# A nanobody interface with a DUF3791 protein

A phenylalanine near the target's C-terminus lay at the centre of the site, ringed by nanobody side chains. The target was a DUF3791 domain-containing protein from Bacillota. All structures and shifts in binding described here were computed predictions, not experimental observations.

Target sequence: MMTANPILLQKKYARVIECFAKQQGLSLDEALGLFYHSEVYQLMRDGVSDMHCMSDLYLVEELRLEYTEKFLKNCQ

Starting nanobody: QLQLVESGGGLVQAGGSMRLSCAASGTITIYAMGWHRQAPGKQRELVAKIFLGLKEYDDSVKGRFTISRDNTKNTVYLQMNSLKVEDTAVYYCAAVSAGWDDPDYWGQGTQVTVSS

This is the structural model for those sequences.
Amino acid sequence: MMTANPILLQKKYARVIECFAKQQGLSLDEALGLFYHSEVYQLMRDGVSDMHCMSDLYLVEELRLEYTEKFLKNCQ
Amino acid sequence: QLQLVESGGGLVQAGGSMRLSCAASGTITIYAMGWHRQAPGKQRELVAKIFLGLKEYDDSVKGRFTISRDNTKNTVYLQMNSLKVEDTAVYYCAAVSAGWDDPDYWGQGTQVTVSS
């Protein structure tokens, strides 16, 4: 998949955020905050390893895994 | 600024059960919520934590304690079963923001005393 133009990339962000919100029982504002603070977002924004070209479901799963790993590593 | 208020503590006999509640002043869904406890003369230790349906417990309470949350009431619960004298402590609710560092917000604590 080609490097997305800004409009298409913004629409993809919105789909990923919406799907994550439904999956996790979050409001859109809550999911938005988690997404834009994630490494998944940074990789998509920067085009690392064509991450922005991955399917919506793949990216939602990567987002879930990122937060799962952060949760497990929080040793307190 | 998130405020946390614990309730539900008190005196209970060994083998008994008790449920603690932590009422938050705002939305808790994006925080990792946790219960900590501090026995007299000991360091505060993590008992249980919850985030996005994920739960984790200290080994000393696995199978006896259950953490849960009700996002519509902004409340986190700790159901404590098969209580032991060594569970005696002040129990604190805590919230950790998305940074996953030490807790950003703490409640005032609720005393749990388990007698034999």

Numbering runs sequentially along each chain, and residues belong to the binder unless marked as the target's. Each candidate was made from the parent, the best design up to that point.

## CDR2 and the target's hydrophobic face

I50M+F51E+K55I was expected to reduce affinity sharply. In the parent, F51 rested against target Y67 and F71, while I50 and K55 only grazed the latter ring. The candidate could not be placed reliably. A charge between aromatic rings was a plausible cause, though F51E was not tested alone.

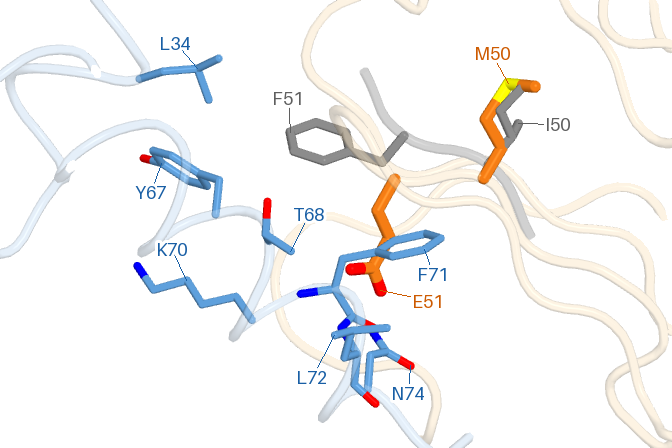
F51E and I50M overlaid on the parent's pose near target Y67 and F71, with old side chains gray, new ones orange and target residues blue. These views use one predicted model apiece and draw its polar contacts as dashes; only those that persist from model to model count as bonds in the text.

L52F also brought a large predicted loss of affinity. The leucine had fitted against target Q24 and L26, and phenylalanine left no dependable pose. This edge of the site may have lacked room for a rigid ring.

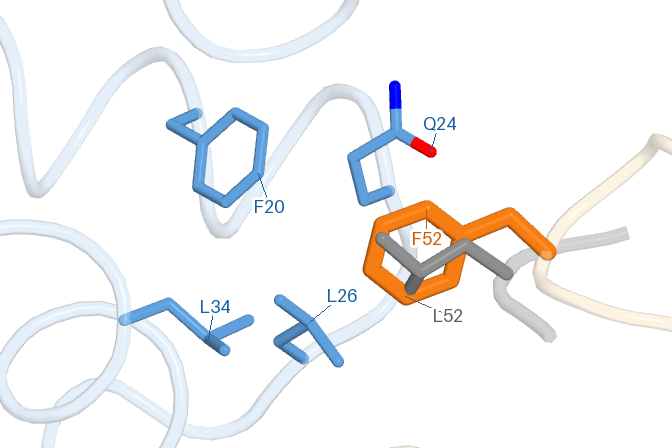
L52F beside target F20, Q24, L26 and L34.

## CDR3 and CDR1 along the target's helices

A98P, in CDR3, was expected to leave affinity about unchanged and was not kept. Proline reached target Y67, where alanine had no steady partner. That gain may have been offset as W100 lost target K70 and F71, and P103 lost target Q76.

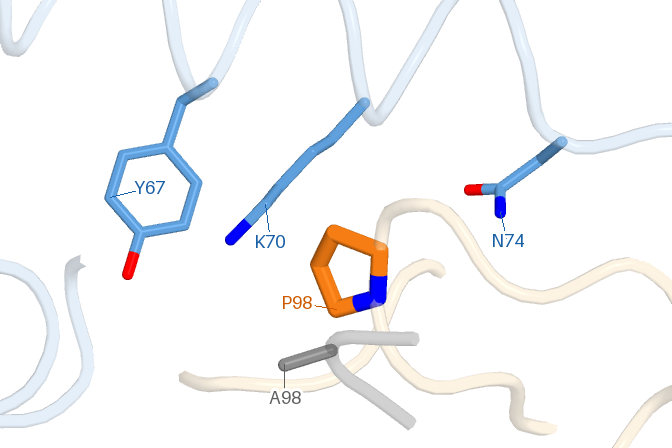
A98P near target Y67, K70 and N74, with the parent overlaid on the new pose.

With W100S, predicted affinity fell steeply. Tryptophan had covered target K70, F71 and N74, and the serine candidate had no reliable placement. Serine probably offered too little to replace that packing in this parent.

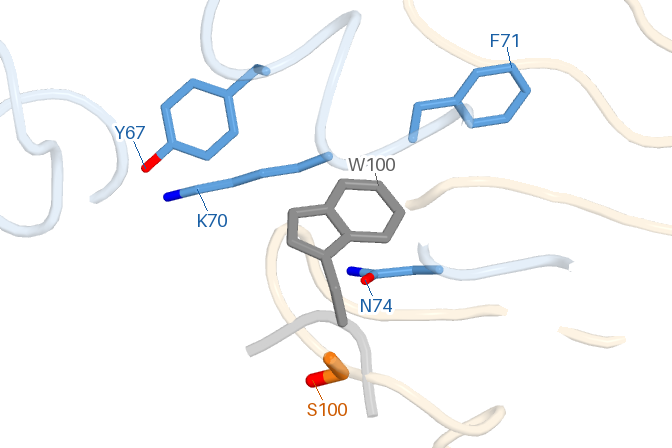
W100S with target Y67, K70, F71 and N74.

T29V+F51H was expected to reduce affinity greatly, and its pose was uncertain. T29 in CDR1 had hydrogen-bonded to target E30, which a valine side chain cannot do. Histidine brought polarity to the position facing target Y67 and F71. Either change could have been responsible.

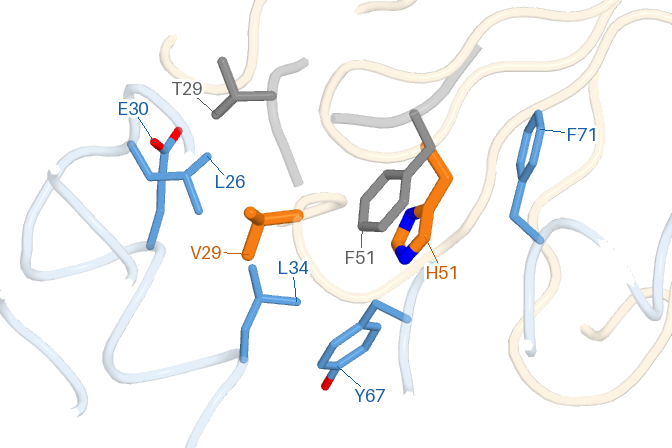
F51H and T29V near target E30, Y67 and F71.

I30L+A32I+L54N was expected to enhance affinity and became the parent. In CDR1, L30 kept target L34 and added target E30. Alanine 32 had lacked a steady contact, but isoleucine met target F71 and N74, and its backbone hydrogen-bonded to target Q76. In CDR2, N54 retained target F71 but gave up target T68.

Elsewhere, W100 traded target K70 and F71 for target H37, and P103 left target Q76. Filling space at position 32 seemed a likely benefit, although no change was isolated.

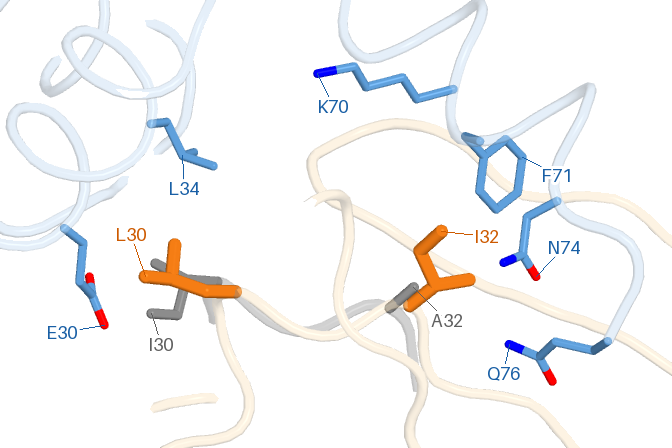
A32I and I30L among target E30, L34, F71, N74 and Q76.

## Around the target's C-terminal tail

A large drop in affinity was predicted for K49Y+V96Y. K49 in CDR2 had hydrogen-bonded to the backbone of target F71 and N74, and V96 in CDR3 had touched target Q76. No trustworthy pose emerged. The tyrosines may have crowded the tail while removing lysine's bonds.

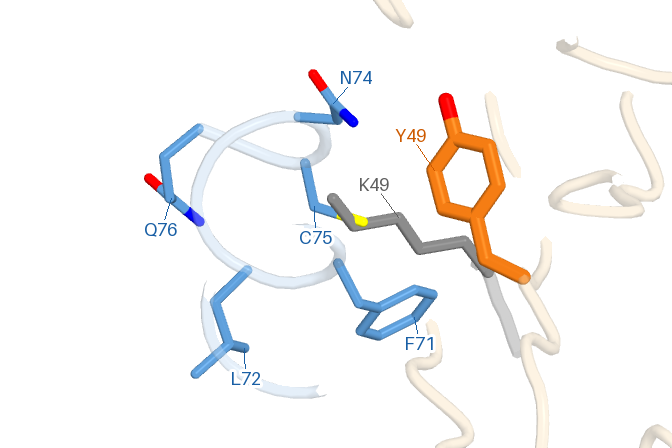
K49Y beside target F71, N74, C75 and Q76.

I32V+A94H was expected to reduce affinity substantially. The shorter valine kept target F71 but lost target N74 and the bond to target Q76. H94 in CDR3 did not retain even alanine's faint touch on that glutamine, which also lost its H36 hydrogen bond and V96 packing. W100 moved from target H37 to K70. A looser hold on the tail was a likely explanation.

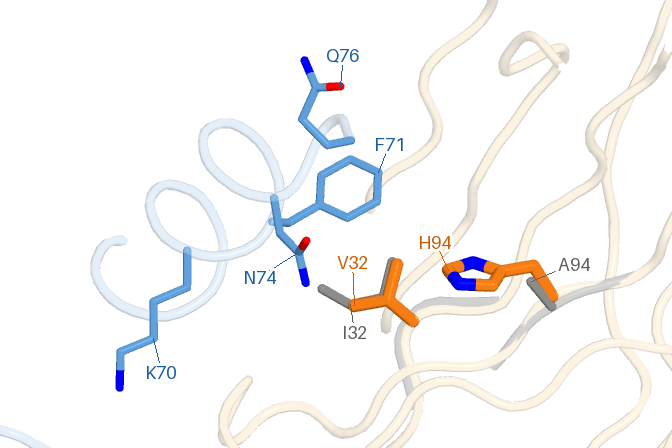
I32V and A94H near target F71, N74 and Q76.

For K49L+K55L, the expectation was reduced affinity. L49 lay against target F71, N74 and C75 but could not supply lysine's hydrogen bonds, while position 55 stayed peripheral. E56 gained target C75, yet framework H36 and V96 both lost target Q76. Extra packing apparently did not make up for the lost anchors.

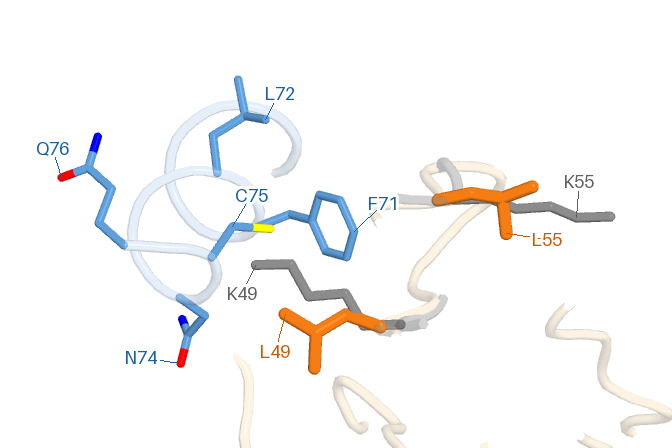
K49L and K55L with target F71, N74, C75 and Q76.

W100T was expected to enhance affinity and was carried forward. Tryptophan in this parent leaned only on target H37, whereas T100 hydrogen-bonded through its backbone to target N74. D101 gained a bond to the backbone of target C75, T29 reached target L34, and L30 reached target H37. Threonine may have let CDR3 settle against the tail. Serine's different result could have reflected its lack of branching or the earlier parent.

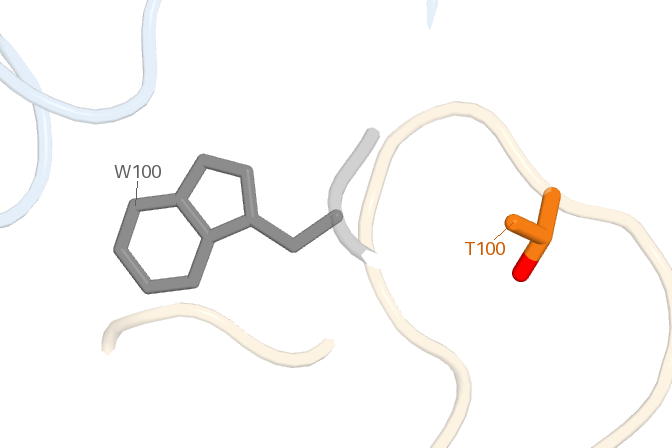
W100T with the parent overlaid on the new pose and no target residue near enough to draw.

## The face formed by target Y67, K70 and F71

I32A+K55T+T100W was expected to reduce affinity sharply. It undid the isoleucine against target F71 and N74 and the threonine bonded to target N74, and altered the marginal K55. No reliable pose remained. This agreed with a role for I32 and T100 without separating their effects.

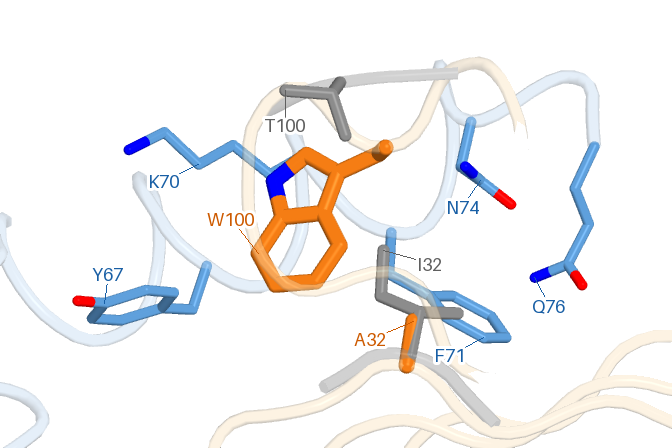
T100W and I32A overlaid on the parent's pose near target K70, F71 and N74.

Enhanced affinity was predicted for F51L+A98P, which became the parent. L51 still met target Y67 and F71, and P98 met target Y67 and K70, as alanine by then did. The contacts therefore did not explain the gain. Leucine may have fitted better, or proline, neutral earlier, may have stiffened the rearranged loop.

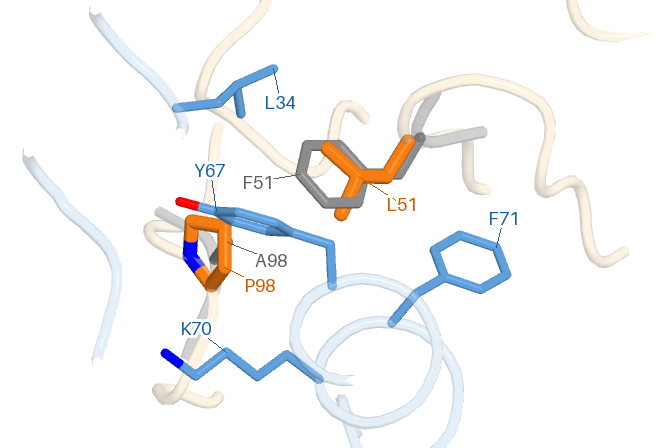
F51L and A98P against target L34, Y67, K70 and F71.

## Where the target's helix meets its tail

E56V+D101M carried a large predicted cost in affinity. Position 56 in CDR2 stayed against target F71. M101 touched target K73 and C75 and made a backbone bond to target N74, but lost aspartate's bond to the backbone of target C75. Losing that bond, or the negative charges, may have outweighed the new contacts.

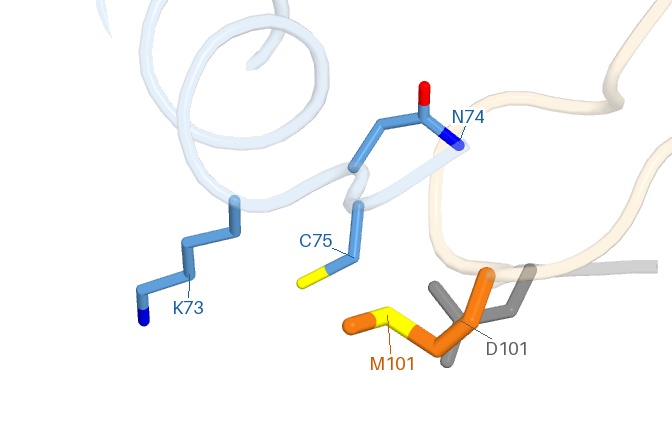
D101M beside target K73, N74 and C75.

G99Q+D101T was expected to reduce affinity. Glycine had only brushed target K70, whereas glutamine hydrogen-bonded to target Y67 and K70 and touched target H37. However, T101 let go of target C75, and T100 lost its bond to target N74. The hold of CDR3 on the tail seemed to matter more than the added bonds.

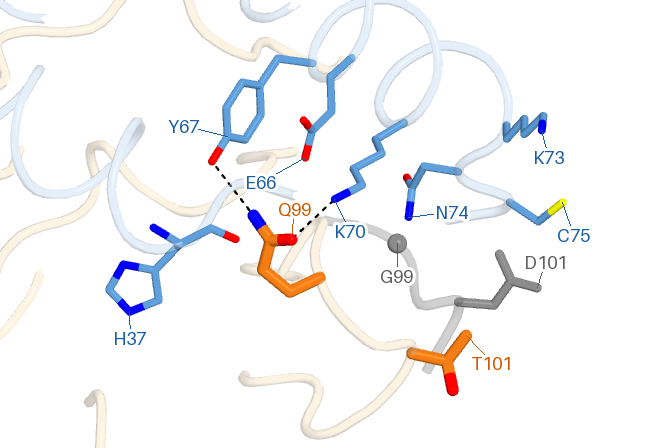
G99Q and D101T among target H37, Y67, K70, N74 and C75.

I32Q was expected to reduce affinity greatly. Glutamine kept the packing on target F71 and N74 and added a hydrogen bond to the latter. Yet H36 lost its bond to target Q76, and both L51 and P98 lost target Y67. A longer, polar side chain here probably disturbed the surrounding fit.

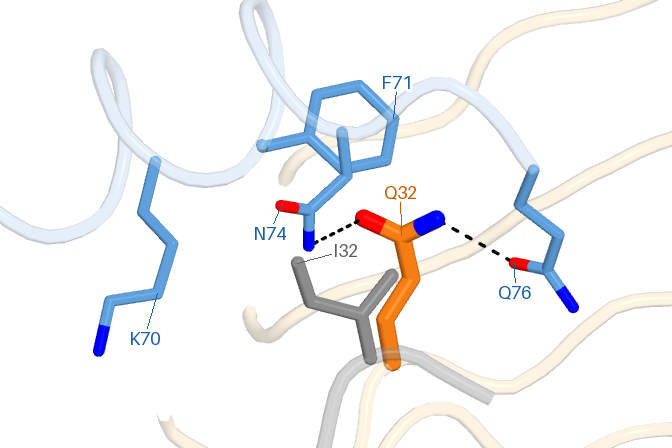
I32Q with target K70, F71, N74 and Q76.

With E56I+V96Q, expected affinity was much reduced. I56 kept target F71 and added target L72, but Q96 lost valine's contact with target Q76. H36 also parted from that glutamine, and I32 from target N74. Release of the tail was again a plausible cause, though neither change could be singled out.

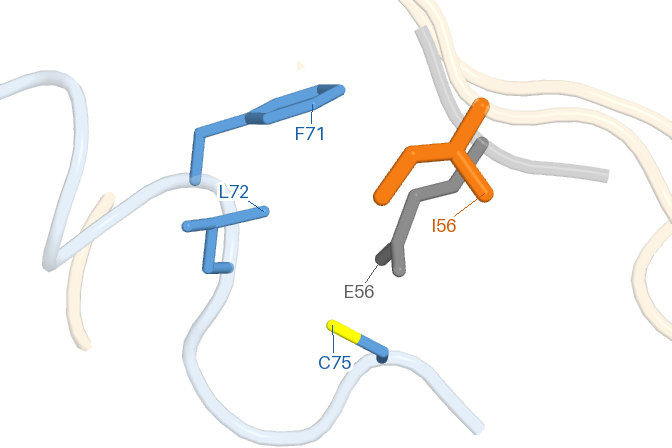
E56I near target F71, L72 and C75.

## The whole interface

The best design carried I30L+A32I+F51L+L54N+A98P+W100T. Its interface was modelled with confidence, and its predicted affinity was far above that of the starting nanobody.

Final nanobody: QLQLVESGGGLVQAGGSMRLSCAASGTITLYIMGWHRQAPGKQRELVAKILLGNKEYDDSVKGRFTISRDNTKNTVYLQMNSLKVEDTAVYYCAAVSPGTDDPDYWGQGTQVTVSS

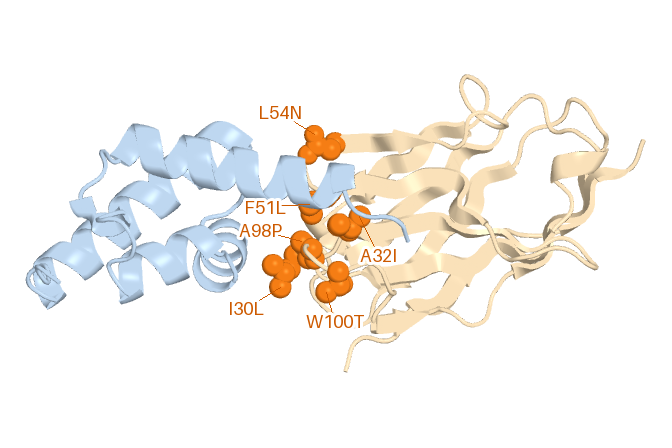
The final complex, with the target pale blue, the binder pale orange and side chains differing from the start as orange spheres.

The predictions favored compact hydrophobic side chains around target Y67 and F71, namely I32, L51 and P98. Beside them, L52 covered target L26, L30 met target L34 and H37, and T29 hydrogen-bonded to target E30. Along the tail, they favored hydrogen bonds: K49 to the backbone of target F71 and N74, the T100 backbone to target N74, and D101 to the backbone of target C75. Target Q76 was held by a bond from H36, with L46 and V96 packed alongside.

The predictions disfavored phenylalanine at binder position 52, glutamine at 32 and, in the starting design, serine at 100. Combined changes also argued against shrinking 32, placing polar residues at 51, or replacing K49, E56, V96 or D101. New contacts were generally a poor trade when they cost the hydrogen bonds to the target's tail.